# Fitting a helical minibinder to a RelE/ParE family toxin

This site poses a mixed chemical problem: phenylalanines and other oily side chains lie among acids and an arginine, so a binder must cover nonpolar surface without stranding the nearby charges. The target is a type II toxin-antitoxin system RelE/ParE family toxin from Geminocystis, possibly a single domain of it.

Target sequence: MSLLIRVSTKASQDLEDLFNYLARENESIAFKFFDSSRETIALLAKMPNLGKSCQIANPKLKGLRQYRFKGFNKFLVFYFVSDNLLIIVRVLQGNRDIETILNKE

Starting binder, 77 residues: MIEEFIKKAKDYLEFLKNNPELFEQDPFDVWYSVTQYLFKAMMLLLKTEDEELKEKLKDLIKEIKDYIEEQHKKYDQ

Co-folded model of the target and the binder:
Amino acid sequence: MSLLIRVSTKASQDLEDLFNYLARENESIAFKFFDSSRETIALLAKMPNLGKSCQIANPKLKGLRQYRFKGFNKFLVFYFVSDNLLIIVRVLQGNRDIETILNKE
Amino acid sequence: MIEEFIKKAKDYLEFLKNNPELFEQDPFDVWYSVTQYLFKAMMLLLKTEDEELKEKLKDLIKEIKDYIEEQHKKYDQ
């Protein structure tokens, strides 16, 4: 029913960096962001087609999708499905140069 | 308070190391819970002025990060 979830090393680092960025202003908001990340990823494990398909030239990321965090619409999770796995590739702010960042994988 | 948190975090890590099937069954749940301890430890490190407690928190943070890295290597992402 639900895909097994793997958070990549880069996505884990992205979450830590974004947590620290938010915590500089408000610790409570940073923890709410991390709670939202759990809820969003768990939802995607049940409904992986909710995210929008990405056009990325990097062949390692064929089938990549993006989805906005619940309650934190500035942040995007990037993921794909392989076998029975939901693989979380990156977590990035939506206004960054996403294509350039992801093509460097 | 901080020492109680440190003890709780270390006890939880020891529990996970003694029960490795928990990570195998639900790696995301384990990763999430361990990462919450990491983030709390990092926030406490920024707030405390006691140098002895700072060193204990730095050691805990390293222990948590080492655990996470070890699990990533074991279950190749």

All structures and outcomes here are computed, so experiments could show different effects. Mutations are always in the binder, and each variant is built from and compared with the current lead, initially the starting binder.

## The face of binder helix 3

Problem: How does predicted binding shift with leucine in place of Met42 and glutamine in place of Met43?

Solution: It shifts downward. Leu42 still lies against target Glu16. Met43 covers target Phe19, Ala23, Glu27 and Phe31, whereas Gln43 reaches only Phe19 and Glu27. The smaller footprint may matter, but neither mutation is tested alone.

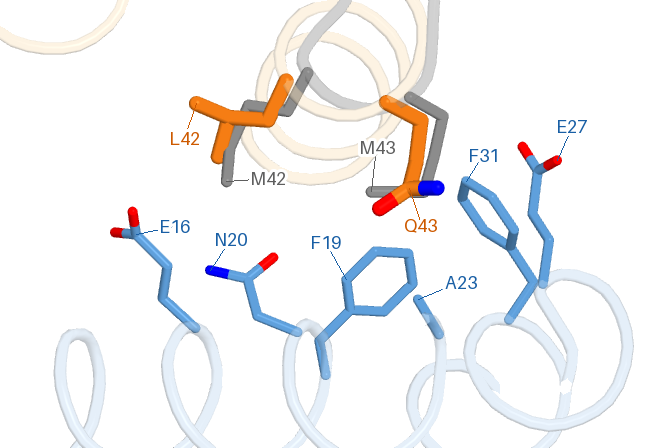
Leucine in place of Met42 and glutamine in place of Met43 near target Glu16, Phe19 and Glu27, with old side chains gray, new ones orange and target residues blue. In every panel, a dashed line is a polar contact in that particular model; the text goes by what most predictions agree on, which may be fewer bonds.

Problem: Where does a variant with isoleucine in place of Tyr32 and valine in place of Lys40 stand?

Solution: Behind the current lead in predicted binding. Tyr32 rests on target Phe34 and Arg38 and hydrogen-bonds to Asp35; the shorter isoleucine, lacking a hydroxyl, keeps only Arg38. Val40 settles against target Phe31, which lysine only grazes, but binder Phe28 and Asp29 both lose target Arg38.

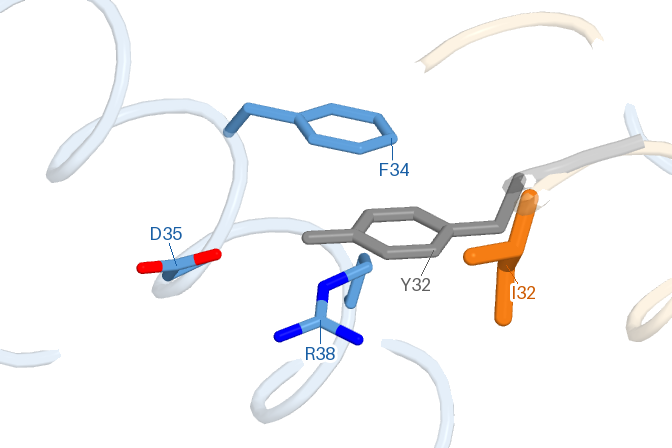
Isoleucine in place of Tyr32, beside target Phe34, Asp35 and Arg38.

Problem: Are phenylalanine in place of Trp31 and arginine in place of His72 expected to enhance or reduce affinity?

Solution: They are expected to reduce it greatly, and no reliable complex emerges. Trp31 spans target Val7, Leu15 and Phe34 and hydrogen-bonds to Ser12, which phenylalanine's side chain cannot do. His72, on helix 4, bonds to the backbone of target Val7, a position the longer arginine may overshoot.

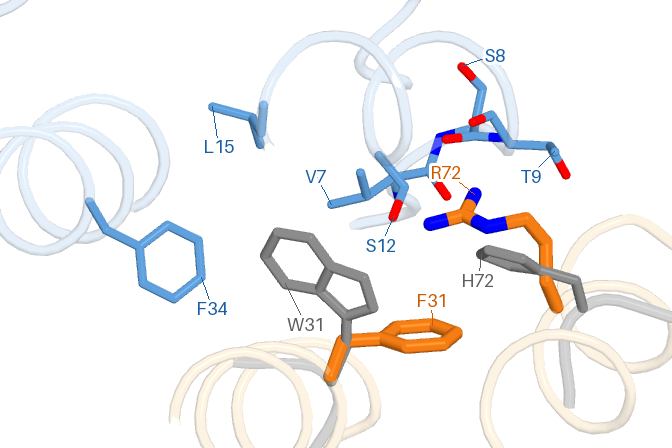
Phenylalanine in place of Trp31 and arginine in place of His72, laid onto the earlier design's pose near target Val7, Thr9, Ser12 and Phe34.

Problem: What is the binding outcome of proline in place of both Phe39 and Lys47?

Solution: Severely impaired binding is predicted, with no trustworthy pose. Phe39 nestles among target Glu16, Phe19, Phe31 and Phe34, and Lys47 pairs with Glu27. Proline replaces neither ring nor charge and, lacking a backbone NH, probably disrupts the helix.

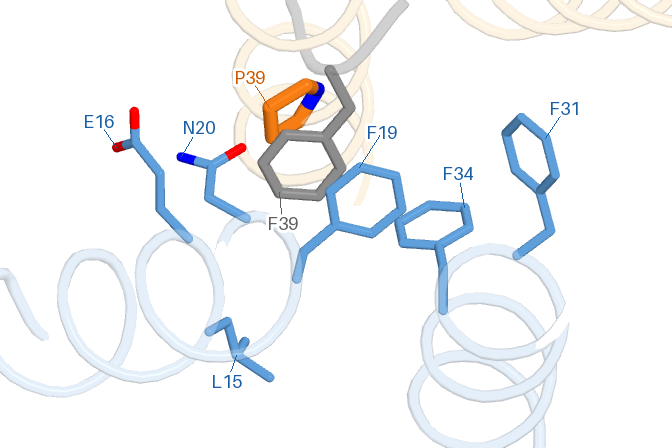
Proline in place of Phe39, among target Phe19, Phe31 and Phe34.

Problem: Does leucine in place of both Phe28 and Phe39 make predicted binding better or worse?

Solution: Much worse, and the binder cannot be placed with confidence. Phe28 normally fills a patch formed by target Ile5, Val7, Arg38 and Ile41. Both positions stay nonpolar, which suggests that ring size or shape matters at one or both.

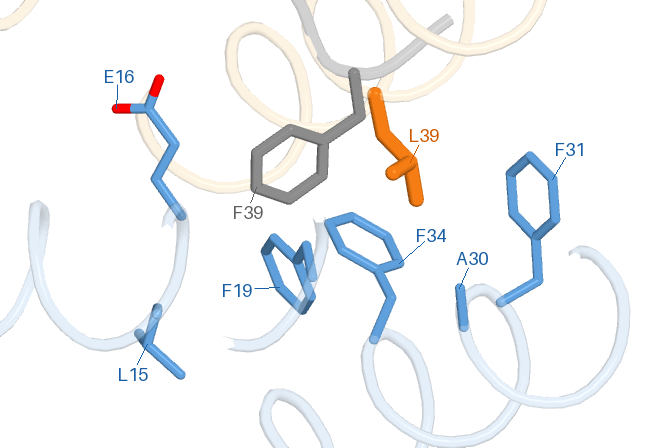
Leucine in place of Phe39, near target Leu15, Phe19, Phe31 and Phe34.

## The polar rim

Problem: How does predicted binding move with tyrosine in place of Gln36, lysine in place of Met42 and asparagine in place of His72?

Solution: Downward. Position 36 trades target Phe34 for Phe31. Lys42 turns methionine's simple contact with target Glu16 into a salt bridge, but binder Lys65 loses its own bridge to that acid. Asn72 gives up the backbone bond to target Val7 and only brushes Thr9.

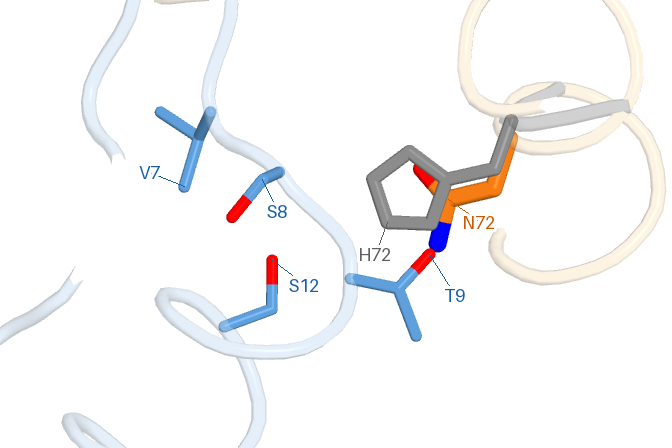
Asparagine in place of His72, near target Val7, Thr9 and Ser12.

Problem: Where do arginine in place of Thr35 and glutamate in place of His72 leave the binder?

Solution: Behind the current lead in modelled binding. Arg35 keeps threonine's contact with target Phe34 and bonds to Ser12, while binder Trp31 loses that partner. Glu72 forfeits target Val7 and Thr9, and the binder's Lys65 salt bridge disappears. New hydrogen bonds from binder Tyr32 and Gln36 apparently do not compensate.

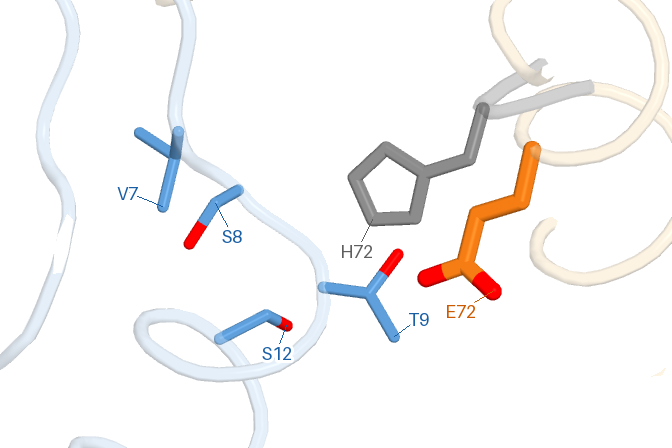
Glutamate in place of His72, near target Val7, Thr9 and Ser12.

Problem: Should arginine in place of both Gln36 and Lys65 enhance or reduce affinity?

Solution: It is expected to enhance it, and this variant becomes the current lead. Gln36 touches only target Phe34; Arg36 lies along Phe31 and Phe34 and forms a salt bridge with Asp35. A long chain with a charged tip plausibly suits rings bordered by an acid. Arg65 preserves the bridge to target Glu16, although binder Trp31 loses its bond to Ser12.

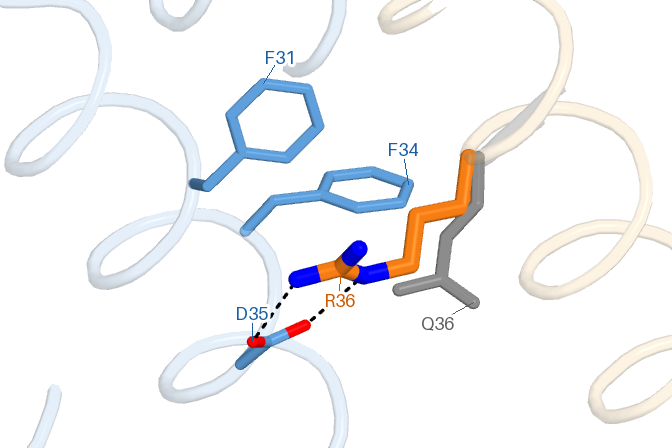
Arginine in place of Gln36, beside target Phe31, Phe34 and Asp35.

Problem: How would you characterise binding with tryptophan in place of Arg36 and tyrosine in place of Arg65?

Solution: Heavily impaired, by prediction. Trp36 keeps target Phe34 but loses Phe31 and Asp35. Tyr65 offers target Glu16 a hydrogen bond and packing instead of an opposite charge, and binder Trp31 slips off target Phe34. The lost charge pairing is a likely cause.

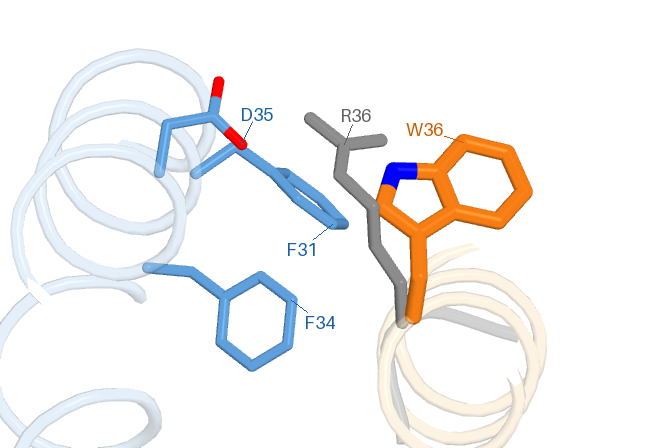
Tryptophan in place of Arg36, beside target Phe31, Phe34 and Asp35.

## Around target Phe34 and Arg38

Problem: Is modelled binding better or worse with leucine in place of Tyr32, serine in place of Thr35 and lysine in place of Met43?

Solution: Far worse, with no dependable pose. In the current lead, Tyr32 and Thr35 both cover target Phe34, and Met43 covers Phe19 and Phe31. Smaller or charged replacements may leave those rings poorly covered.

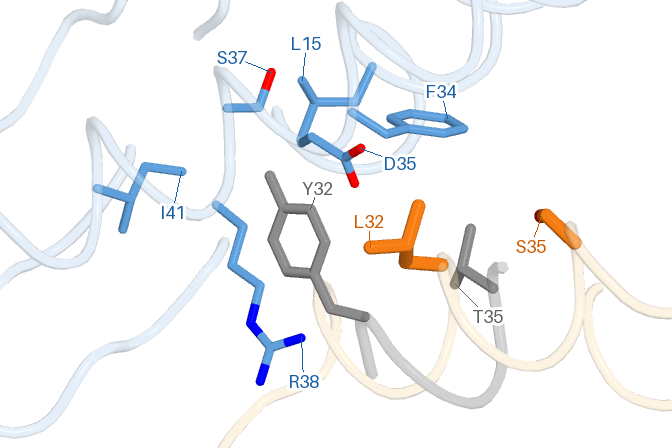
Leucine in place of Tyr32 and serine in place of Thr35, near target Phe34, Ser37 and Arg38.

Problem: Which way does predicted binding shift with glutamate in place of Asp29, arginine in place of Tyr32 and leucine in place of Arg36?

Solution: Sharply downward, and the docking is uncertain. Glu29 retains the charge that pairs with target Arg38, but Arg32 brings a like charge close to that arginine. Leu36 cannot form the salt bridge with target Asp35.

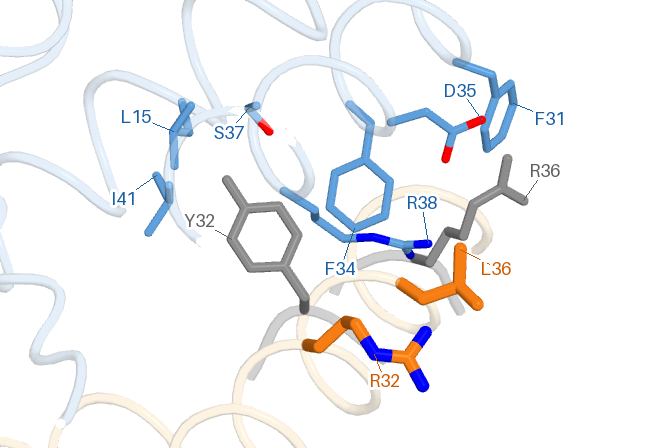
Arginine in place of Tyr32 and leucine in place of Arg36, near target Phe34, Asp35 and Arg38.

## Binder helix 4 and the target's strand

Problem: Where does a variant with asparagine in place of Ser33 and serine in place of His72 rank?

Solution: Ahead in predicted binding, so it becomes the current lead. Ser33 only skims target Arg38, and Asn33 has no lasting partner. His72 has by now become loosely engaged, and Ser72 merely grazes target Thr9. Binder Trp31 regains its bond to target Ser12, but the mutated residues' own contacts do not explain the gain.

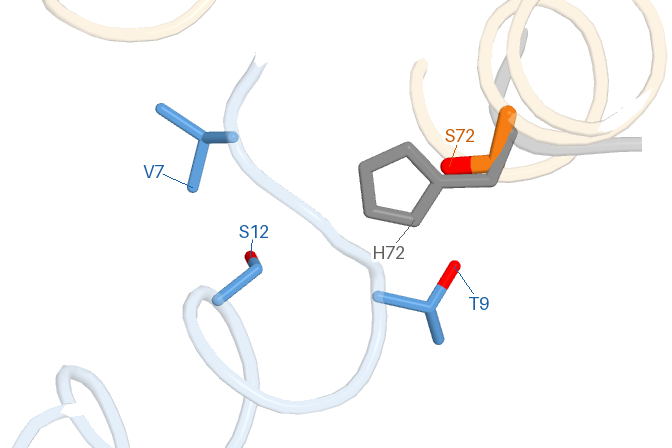
Serine in place of His72, near target Val7, Thr9 and Ser12.

Problem: Are glutamine in place of Met43, isoleucine in place of Gln71 and histidine in place of Ser72 likely to enhance or reduce affinity?

Solution: They are expected to enhance it, and all three enter the current lead. The restored His72 rests on target Thr9 and hydrogen-bonds to Ser12 and the Val7 backbone, a plausible source of the gain. Position 71 has no steady target contact before or after. Gln43 again gives up target Ala23 and Phe31, so that smaller footprint is tolerable in this combination.

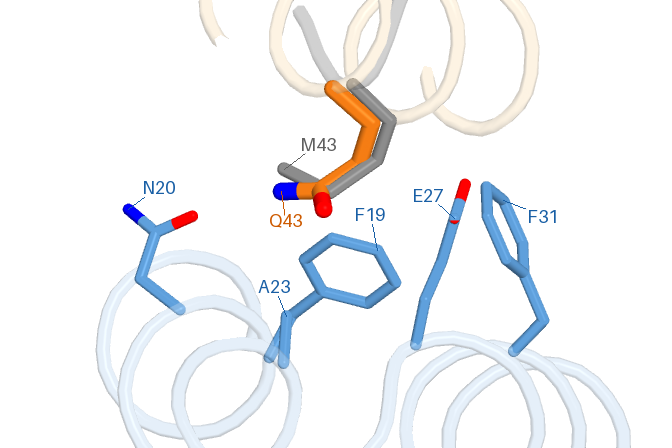
Glutamine in place of Met43, near target Phe19, Ala23, Glu27 and Phe31.

## Nonpolar patches and flanking acids

Problem: What becomes of binding with methionine in place of Phe28 and leucine in place of Phe39?

Solution: It is predicted to be badly impaired. Met28 keeps target Ile5, Val7 and Ile41 but loses Arg38; Leu39 keeps the target's phenylalanines but loses Glu16. Binder Tyr32 switches hydrogen-bond partners and His72 leaves target Thr9, suggesting that the binder sits differently without these rings.

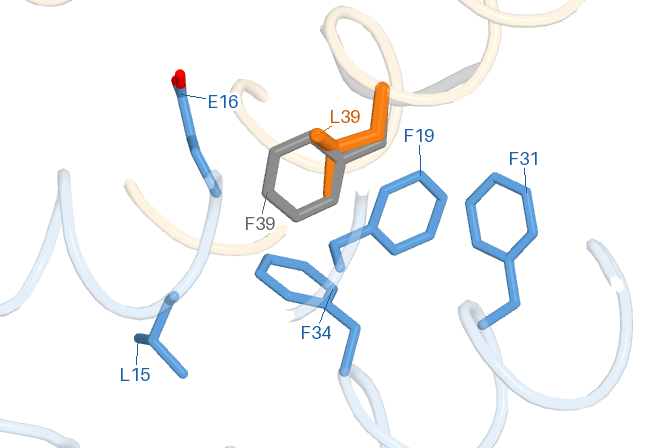
Leucine in place of Phe39, near target Glu16, Phe19, Phe31 and Phe34.

Problem: Do tryptophan in place of Tyr32 and glutamine in place of Tyr75 make predicted binding better or worse?

Solution: Neither; it looks about equal, and the current lead stays. Trp32 still covers target Phe34 and Arg38, exchanging the hydrogen bond to Asp35 for bonds to Ser37 and the Phe34 backbone. Gln75, like tyrosine, lies against target Arg6 and bonds to it through the backbone, which needs no particular side chain.

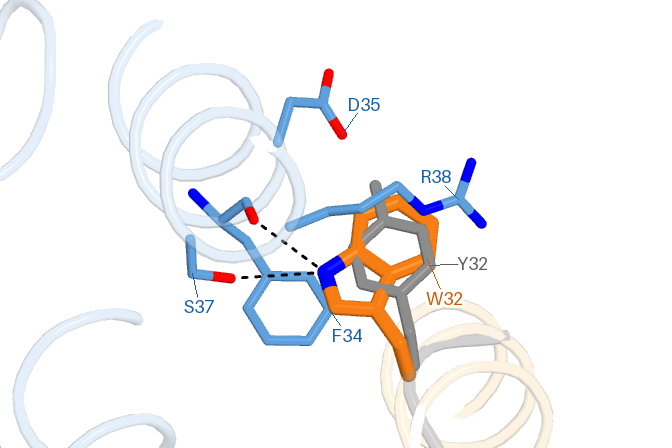
Tryptophan in place of Tyr32, beside target Phe34, Asp35, Ser37 and Arg38.

Problem: How does computed binding shift with alanine in place of Met42 and aspartate in place of Arg65?

Solution: Steeply downward, leaving no credible pose. Met42 makes only glancing contact with the target in the current lead, while Arg65 pairs with target Glu16. Turning that attraction into repulsion seems the likelier cause.

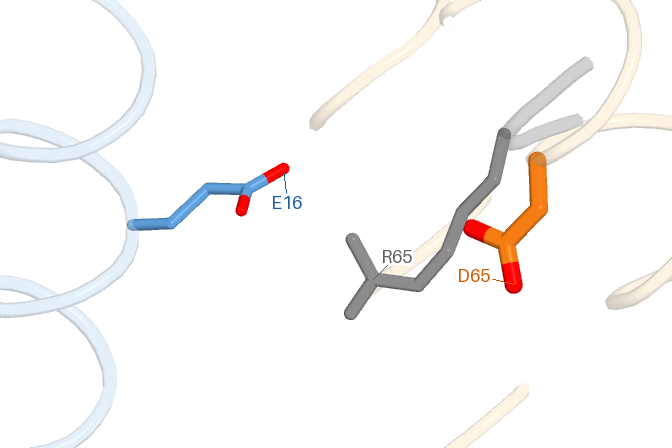
Aspartate in place of Arg65, beside target Glu16.

Problem: Where do leucine in place of Phe28 and methionine in place of Lys47 put the binder?

Solution: Far behind the current lead in predicted binding. Leu28 keeps target Ile5 and Ile41 and gains Ala42, but loses Val7 and Arg38. Neutral Met47 gives up the salt bridge to target Glu27. Binder Trp31 and Tyr32 also lose their bonds to target Ser12 and Asp35, respectively.

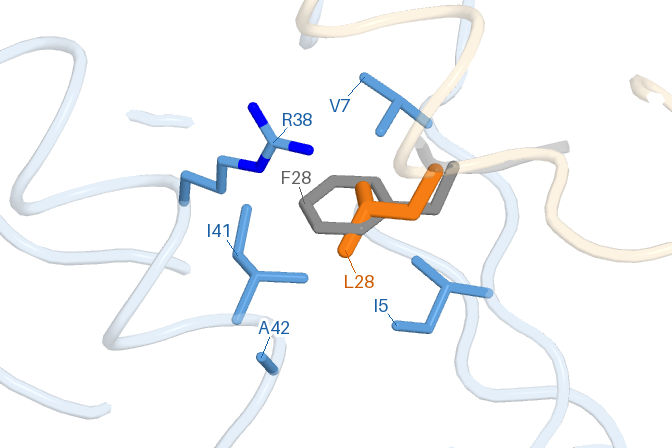
Leucine in place of Phe28, near target Ile5, Val7, Arg38, Ile41 and Ala42.

## What this target wants

The best design carries Asn33, Arg36, Gln43, Arg65 and Ile71. Its predicted binding is far better than the starting binder's, and its interface is modelled with confidence.

Final binder: MIEEFIKKAKDYLEFLKNNPELFEQDPFDVWYNVTRYLFKAMQLLLKTEDEELKEKLKDLIKEIRDYIEEIHKKYDQ

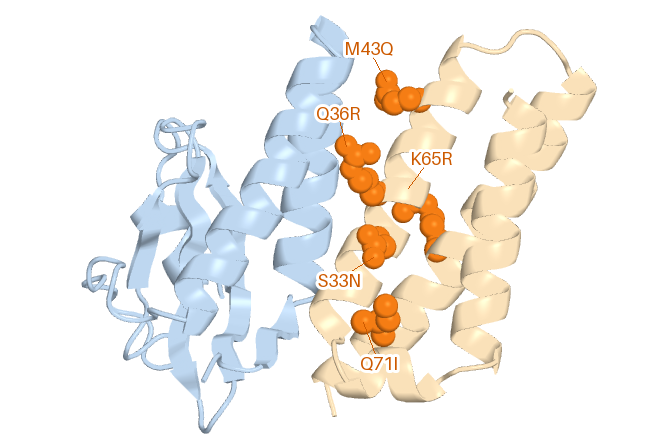
The whole final complex, with the target pale blue, the binder pale orange and side chains that differ from the start as orange spheres.

Because mutations come in groups, each position's role is inferred. The predictions favor an aromatic core on the binder: Phe28 on target Ile5, Val7 and Ile41, Trp31 between target Val7 and Phe34, Phe39 among the target's phenylalanines, and tyrosine or tryptophan at 32.

Around that core they favor complementary charges: binder Asp29 facing target Arg38, Arg36 facing Asp35, Lys40 and Lys47 facing Glu27, and Arg65 facing Glu16. Histidine at binder position 72 can hydrogen-bond to the target's strand, though a variant without it also advances. Positions 43 and 75 appear more forgiving.

The predictions argue against shrinking the core rings, placing proline in helix 3, neutralising the salt bridges, or setting like charges against target Glu16 and Arg38.